# Reshaping a nanobody interface on a bacterial sulfurtransferase

The target is a sulfurtransferase from Gammaproteobacteria, a member of a broad class of enzymes that move sulfur between molecules. The sequence shown may be only one domain of it.

Target: MGLLINGEEVLTDEYGYLIHSSDWHENIATVIAEEEAITLVKDHWHVIYLLRNFYQQYHKTPPIRILVNQLAVQIGSEKANSLYLNNLFPKGVLKQASKLAGLPRPARCM

The site is mostly helical. Target residues E26, K42, W45, H46, Y49, L50, R52, N53, Y55, Q56, Q57, V73 and Q74 lie in helices, while W24 and L103 sit in loops. It therefore mixes aromatic surface (W45, Y49), charge of both signs (E26, K42, R52) and polar groups.

The binder is a nanobody, a single antibody domain that makes contact mainly through three loops, CDR1 to CDR3. Its residues are numbered sequentially along the chain, not by an antibody scheme.

Starting binder: DVQLVESGGGLVQPGGSLRLSCAASESIFKTNAMAWYRQGPGEQRELVAVILSSGLTIYADSVKGRFTISRDNAKNMVYLLMSNLRPEDTAVYYCNRDGGGPWGQGTQVTVSS

Computed backbone of the complex, before any changes:
């Protein structure tokens, strides 16, 4: 499985998640977003980099509560809530955000 | 291969300022996000700031409001302006293309009275 980036194939699993998170770069996220029908705005990128930084430190994705708390530092607590995150990632916050961030497929838990 | 060279570190007192520079050996900044990372003594490397190819900037919680990332694509340069420095900002700072290694030697920032 793979994504085609400037004529080069980047390996993915059958669900579209990168095999090697080190292959990730900005254009990978853009290509995945097109496949996920997401128009990337600043707050998508905030979440993407929060996830990547958390994964670099802890080798797992954060629970939604921690993600909301971290995002609130970036965009304010009135805006950063689970409803807003669901609007950014309508098919599943951790599912879509992890894919965009080039991280392993998350277990479906909070 | 593209090489990234960090400079501008040094010893500074708390509350002080420094500007770090990252020079690329090739013109890669137009199409790549660039990032600053740091690694303190006995700590893991952490993301500090990102500037996307579009110019959008993203900051770690710990530095937001104090640090500013910028780029000059014509000069193949990325900068990190650090203000109101604290002892916990003491680290080796690395510039990297957002996609992983290899890492350069970095530039040491030491915030101490």
């Amino acid at each position: 499985m793979g994504l085609l980036i400037n004529g080069e194939e980047v390996l993915t699993d059958e669900y579209g998640y990168l095999i090697h998170s080190s292959d990730w770069h900005e254009n990978i996220a853009t290509v995945i977003a097109e496949e996920e029908a997401i128009t990337l705005v600043k707050d998508h990128w905030h979440v993407i980099y929060l996830l990547r930084n958390f994964y670099q430190q802890y080798h797992k994705t954060p629970p939604i509560r921690i993600l909301v708390n971290q995002l609130a530092v970036q965009i304010g607590s009135e805006k950063a809530n689970s409803l807003y995150l669901n609007n950014l990632f309508p098919k599943g916050v951790l599912k879509q955000a992890s894919k965009l961030a080039g991280l392993p497929r998350p277990a479906r838990c909070m | 291969d593209v090489q990234l060279v960090e400079s501008g570190g040094g010893l500074v007192q708390p509350g002080g300022s420094l500007r770090l520079s990252c020079a690329a050996s090739e013109s890669i900044f137009k199409t790549n996000a660039m990032a600053w990372y740091r690694q303190g003594p006995g700590e893991q490397r952490e993301l500090v700031a990102v500037i996307l190819s579009s110019g959008l900037t993203i900051y770690a919680d710990s530095v937001k409001g104090r640090f500013t990332i910028s780029r000059d694509n014509a000069k193949n340069m990325v900068y990190l302006l650090m203000s109101n420095l604290r002892p916990e900002d003491t680290a080796v700072y690395y510039c990297n293309r957002d996609g992983g290694g290899p890492w350069g030697q970095g530039t040491q920032v030491t915030v101490s009275s």

In the starting model, CDR2 supplied much of the contact. L52 lay against target E26, W45 and Y49, L56 against K42 and W45, and I58 against W45, H46 and Y49. In CDR1, the backbone of A33 hydrogen-bonded to E26, and in CDR3, D98 hydrogen-bonded to Y49.

Everything described here, structures and outcomes alike, was computed and not measured at the bench. Each candidate was compared with the parent sequence, meaning the best design up to that point.

## L52D

This replacement put an acid in the middle of CDR2, and the candidate was predicted to bind better than the parent sequence. L52 had packed on target E26, W45 and Y49. D52 kept E26 and Y49 and added a hydrogen bond to Y49, though it also placed a negative charge near E26's own. The binder shifted slightly, and L56 reached H46. Perhaps the new polar bond outweighed the charge repulsion. D52 was carried forward.

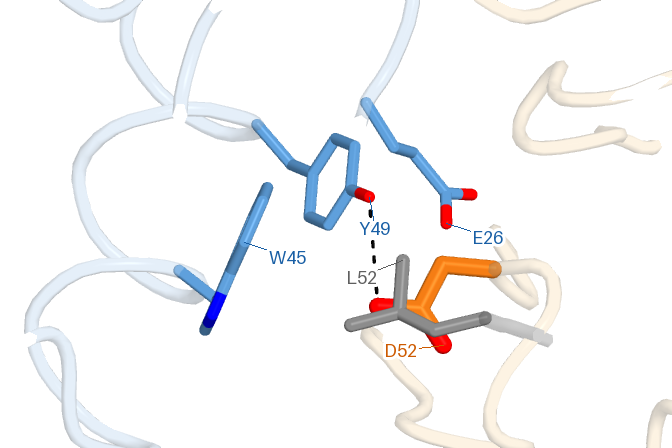
L52D beside target residues E26, W45 and Y49, with the old side chain in gray, the new one in orange and the target in blue. Only one of the repeated predictions is pictured each time, with dashes for its possible hydrogen bonds; some don't hold up in repeat predictions, and the text doesn't count them.

## D52K and L56F

These two CDR2 replacements made the candidate much less likely to bind, by the model. D52 had hydrogen-bonded to target Y49, and L56 had packed on K42, W45, H46 and Y49. The model found no reliable placement for the new pair. A lysine near E26 looks attractive on charge alone, so the old contacts do not explain the result, and the two effects cannot be separated. The parent sequence stayed.

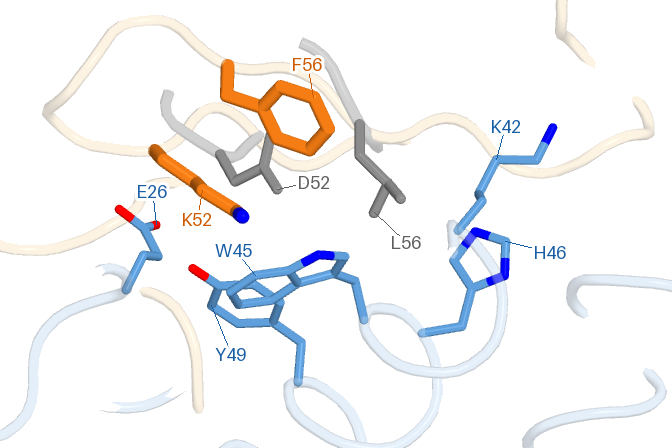
D52K and L56F near target residues E26, K42, W45, H46 and Y49.

## D52R, S53A, I58Y and G99Q

With these four replacements, predicted affinity fell sharply. In the parent sequence, S53 hydrogen-bonded to target E26 through both backbone and side chain, I58 packed on H46, L50 and Q74, and the backbone of G99 hydrogen-bonded to Q56. No dependable pose emerged for the candidate. S53A removes a hydroxyl that had been bonding, which may have contributed, but four simultaneous changes hide the share of each. The parent sequence was kept.

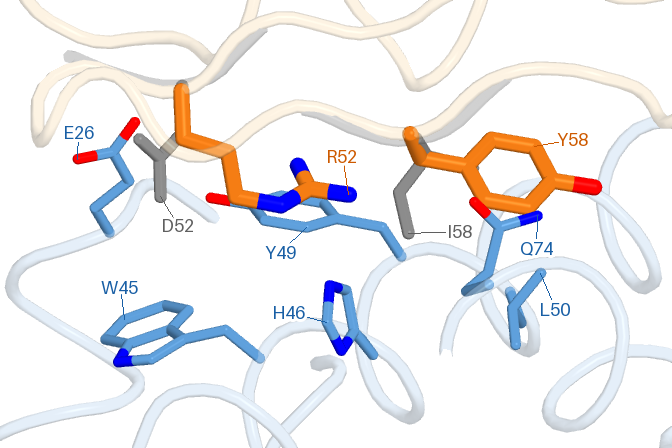
D52R and I58Y, with the candidate laid onto the earlier design's pose, near target residues E26, W45, H46, Y49, L50 and Q74.

## A33G, L56V, I58M and G99S

This set spanned all three loops, and the candidate was expected to be a far weaker binder. A33 had packed on target Y49, L56 on K42, W45, H46 and Y49, and I58 on H46, L50 and Q74. The model could not place the new version with confidence. Glycine and valine are smaller than the residues they replaced, so lost packing is a plausible factor, though no single replacement can be blamed. The parent sequence remained.

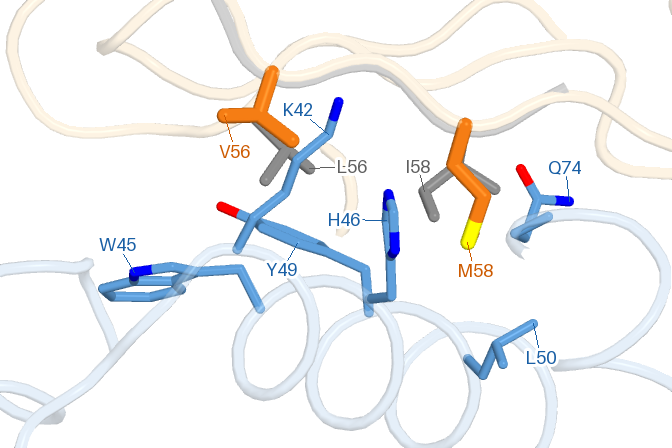
I58M and L56V near target residues K42, W45, H46, Y49, L50 and Q74.

## A33V

This single CDR1 replacement was computed to be strongly unfavorable. A33 sat close to the target, its backbone hydrogen-bonded to E26 and its small side chain against Y49. Valine is only modestly larger, yet the model no longer held a trustworthy pose. A likely reason is that there was little room for the extra bulk. A33 was retained.

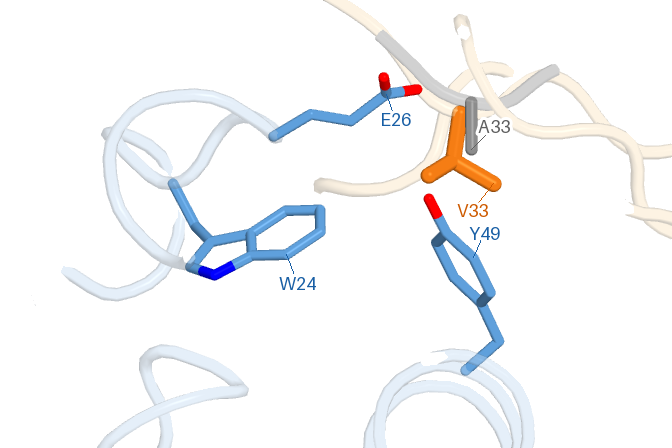
A33V, with the candidate laid onto the earlier design's pose, near target residues W24, E26 and Y49.

## N32L

Changing the neighboring CDR1 residue also left the candidate much less likely to bind, by the model. N32 had made only glancing contact with target W24, H25 and E26, and no dependable pose was found with leucine. Swapping a polar side chain for a greasy one may suit this mixed surface poorly, but such slight contacts do not account for so large a drop. N32 stayed.

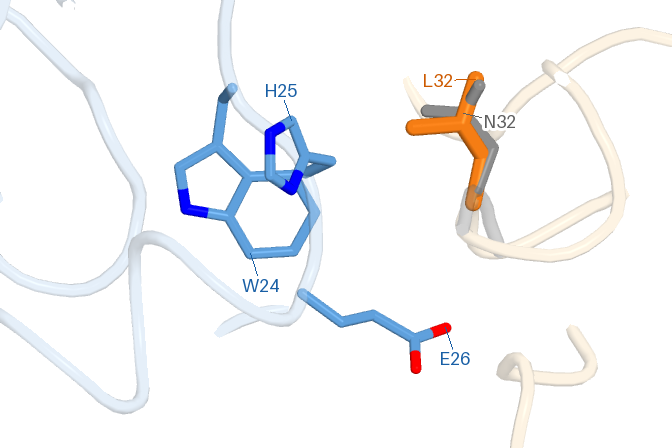
N32L, with the candidate laid onto the earlier design's pose, near target residues W24, H25 and E26.

## N32V, T57I, I58L and Y59I

The candidate with these four replacements was predicted to bind far worse. It settled in a different place altogether: V32 lay against target S77 and E78, and L58 against S82 and L83. I58's packing on H46, L50 and Q74 was gone, as was the backbone hydrogen bond from Y59 to Q74. The added greasy surface may have favored another patch, although the combination hides which residue mattered. The parent sequence was unchanged.

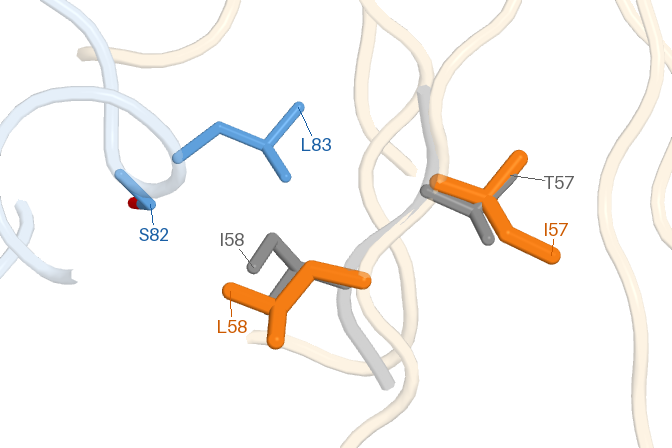
I58L and T57I near target residues S82 and L83, with the old binder laid onto the new pose.

## G100A

For this small CDR3 replacement, predicted affinity was essentially unchanged. G100 had brushed target Q56, and A100 brushed R52 instead. Elsewhere, Y37 lost a hydrogen bond to Q56 while the backbone of R45 gained one to Q57. One added methyl group at the edge of the contact probably changes little. The parent sequence kept G100.

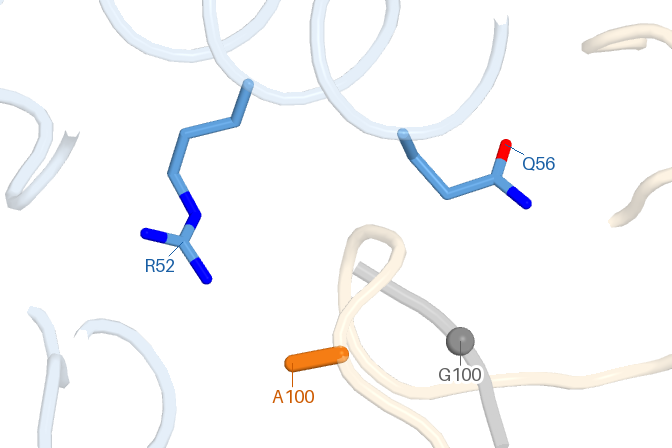
G100A near target residues R52 and Q56.

## T31Y and Y59W

This pair, one replacement in CDR1 and one in CDR2, was expected to make a stronger binder. T31 had packed on target H25. Y31 did the same and gained a backbone-to-backbone hydrogen bond with E26. W59 kept the backbone hydrogen bond to Q74 that Y59 had made, while K64 lost its own bond there. Tyrosine's larger aromatic surface may help beside H25, but the pair was not tested apart. Both replacements joined D52 in the parent sequence.

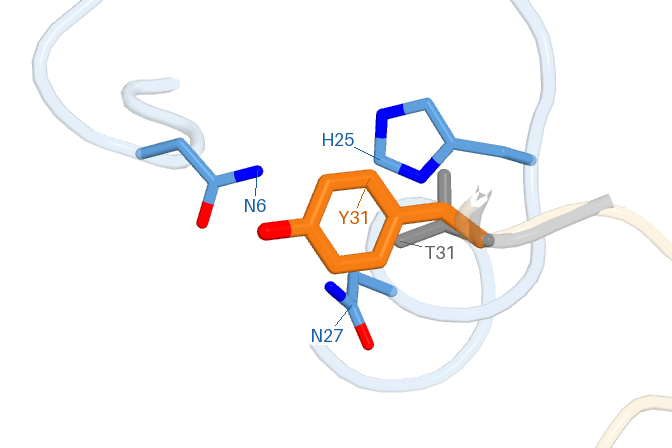
T31Y near target residues N6, H25 and N27.

## D52M

Made alone, this replacement was computed to be strongly unfavorable. D52 had hydrogen-bonded to target Y49 and packed on it, despite lying near the like charge of E26. M52 packed on E26, W45 and Y49, but Y37 lost its contacts with Q56, and L56 lost H46. The local packing looks sound, so the contacts do not clearly explain so large a fall. D52 was kept.

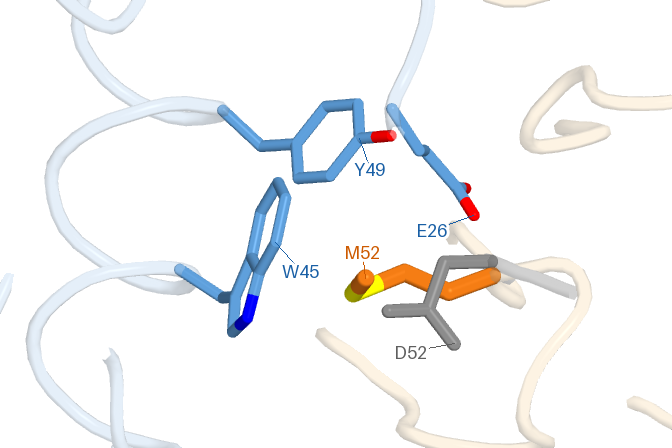
D52M near target residues E26, W45 and Y49.

## V50L, D52M, S53G and G99F

Here the same methionine came with three other replacements, and the candidate was more likely to bind, by the model. M52 packed on target W45 and Y49, and L50 packed on Y49 as V50 had. G53 gave up S53's hydrogen bonds to E26. The largest gain in contact was at F99, which covered R52, Y55, Q56 and L103 where G99 had barely reached. That broad aromatic surface may have offset the lost polar bonds, though the credit belongs to the set. All four were carried forward with Y31 and W59.

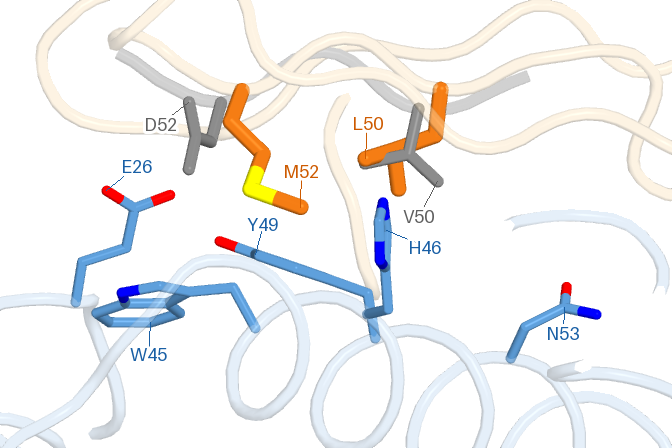
D52M and V50L near target residues E26, W45, H46, Y49 and N53.

## L50W

Predicted affinity dropped steeply with this replacement. L50 had packed on target Y49, and W50 touched both Y49 and N53. M52 also regained E26, and the backbone of F99 bonded to Q56. More contacts therefore came with a much poorer prediction. Tryptophan's bulk may strain this part of CDR2, but the contact list does not show it. L50 stayed.

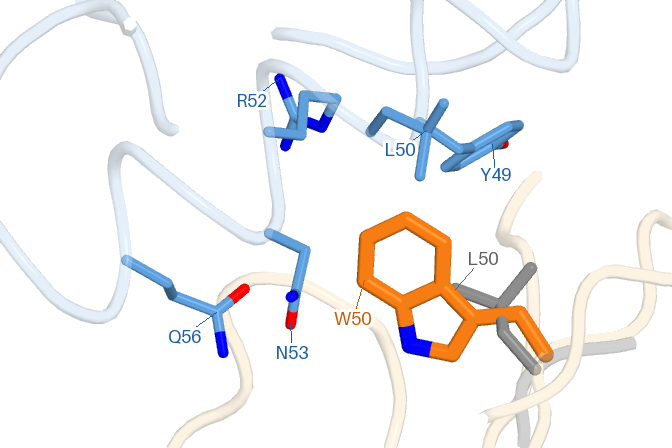
L50W near target residues Y49, L50, R52, N53 and Q56.

## D98Y and F99L

This CDR3 pair was predicted to bind much worse. D98 had formed a salt bridge with target R52 and packed on Y49. Y98 packed on Y49, R52 and N53, and its side chain hydrogen-bonded to the backbones of Y49 and N53, but it carried no charge to pair with R52. L99 lost F99's contacts with Y55 and L103. The missing salt bridge is a reasonable suspect, with the smaller residue at 99 another. Neither replacement was kept.

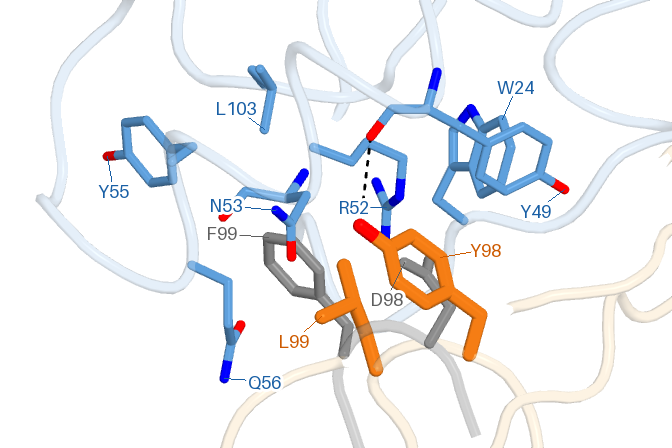
D98Y and F99L near target residues W24, Y49, R52, N53, Y55, Q56 and L103.

## L50V, M52L, W59Y and F99I

These four replacements were expected to yield a far weaker binder. The parent sequence had L50 and M52 on target Y49, M52 also on W45, and F99 across R52, Y55, Q56 and L103. The model gave no convincing pose for the candidate. Exchanging F99 for isoleucine removes an aromatic ring from a wide contact, which may matter, but the set cannot be untangled. The parent sequence stood.

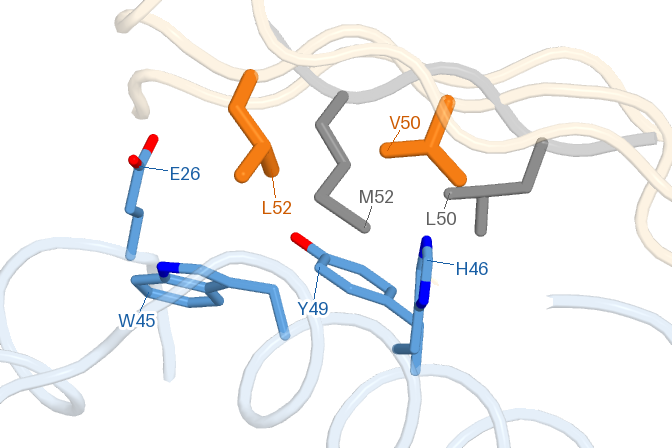
M52L and L50V near target residues E26, W45, H46 and Y49.

## T57A

This trim in CDR2 left the candidate about as likely to bind, by the model. The backbone of T57 had hydrogen-bonded to target H46, whereas A57 only grazed H46 and Q74. The backbone of F99 gained a bond to Q56, which may have balanced the loss. T57 was retained.

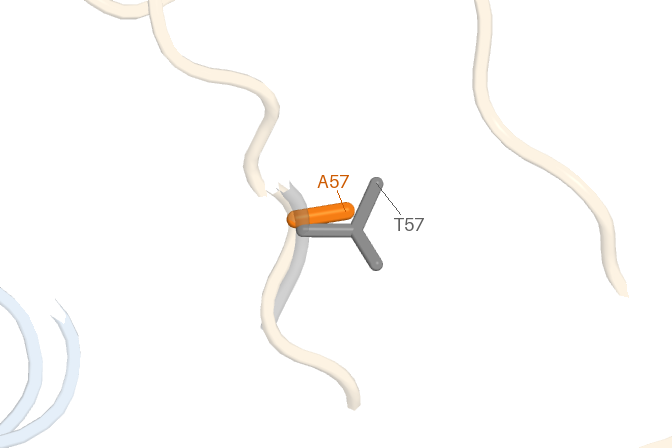
T57A, with no target residue close enough to be drawn.

## D98N

Replacing the CDR3 acid with its neutral counterpart was computed to be strongly unfavorable. D98 had packed on target Y49 and paired with R52. N98 held no steady contact, and the binder shifted. The two side chains are nearly the same size, so the lost negative charge is the likeliest reason. D98 stayed.

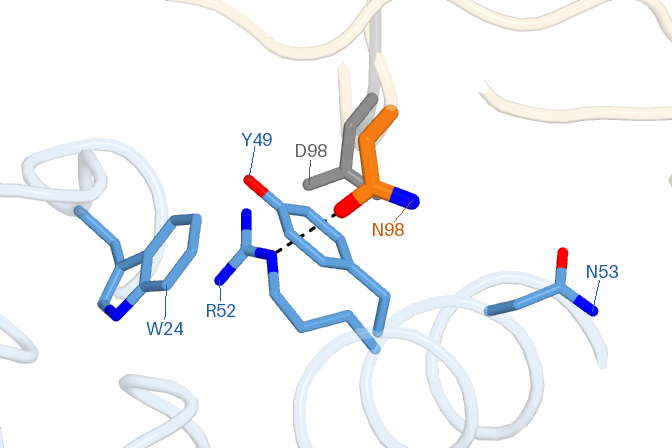
D98N near target residues W24, Y49, R52 and N53.

## G53Q, L56H, W59Q and D98E

With these four replacements, the candidate was predicted to bind worse, by a plain margin. Q53 packed on target E26, but H56 lost L56's packing on K42 and H46, and Q59 lost the backbone bond to Q74. E98 kept Y49 without the salt bridge to R52, and F99 let go of Y55 and L103. Glutamate keeps the charge but is longer, so its reach may not suit this spot. The effects cannot be separated, and the parent sequence was unchanged.

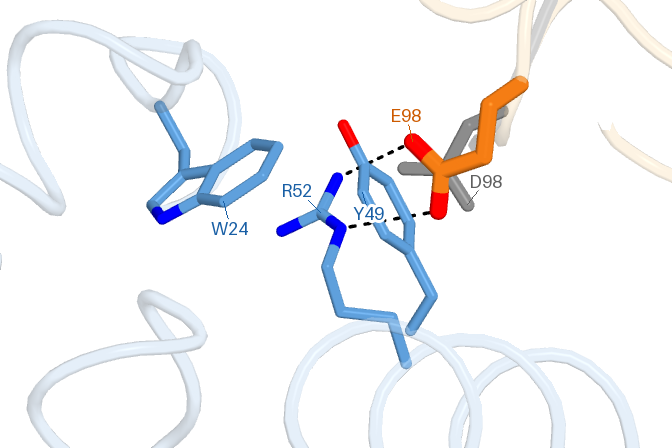
D98E near target residues W24, Y49 and R52.

## The resulting design

The best design overall carries T31Y, V50L, L52M, S53G, Y59W and G99F relative to the start. It is expected to be a far stronger binder than the starting sequence, with a confidently modelled interface.

Final binder: DVQLVESGGGLVQPGGSLRLSCAASESIFKYNAMAWYRQGPGEQRELVALIMGSGLTIWADSVKGRFTISRDNAKNMVYLLMSNLRPEDTAVYYCNRDFGGPWGQGTQVTVSS

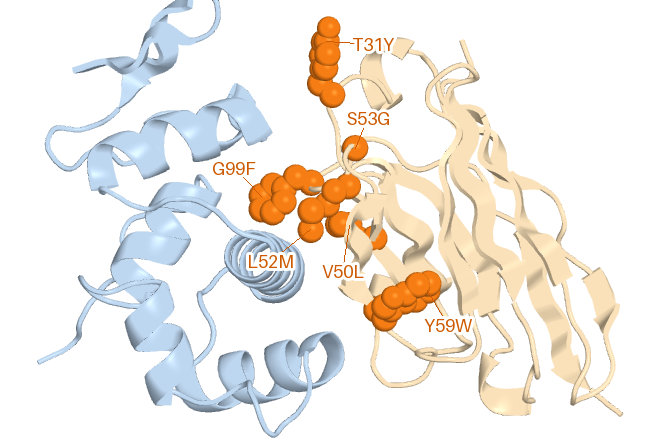
The whole final complex, with the target in pale blue, the binder in pale orange and the side chains that differ from the start as orange spheres.

## What this target wants from a binder

The predictions favor an acid at binder position 98, specifically aspartate, facing target R52. Losing its charge in D98N alone was costly, and neither tyrosine nor glutamate did well in company. Beside it, they favor a broad aromatic at 99: F99 arrived in a successful set, and the sets that put leucine or isoleucine there fell.

In CDR2, the predictions favor medium-sized greasy side chains over W45, H46 and Y49. L50 did better than tryptophan, and L56 and I58 were never improved upon, though their alternatives were tried only in groups. Position 52 depends on its neighbors: aspartate helped early, while methionine failed alone but succeeded alongside L50, G53 and F99. Lysine and arginine appeared there only in failed sets, so a basic residue facing E26 is not a safe bet.

In CDR1, a small A33 and a polar N32 are best left alone, since valine at 33 and leucine at 32 each failed singly. Y31 and W59 look favorable, but only as a pair. Positions 57 and 100 seem tolerant of alanine. Above all, the predictions warn against judging a replacement by its number of contacts, as L50W shows.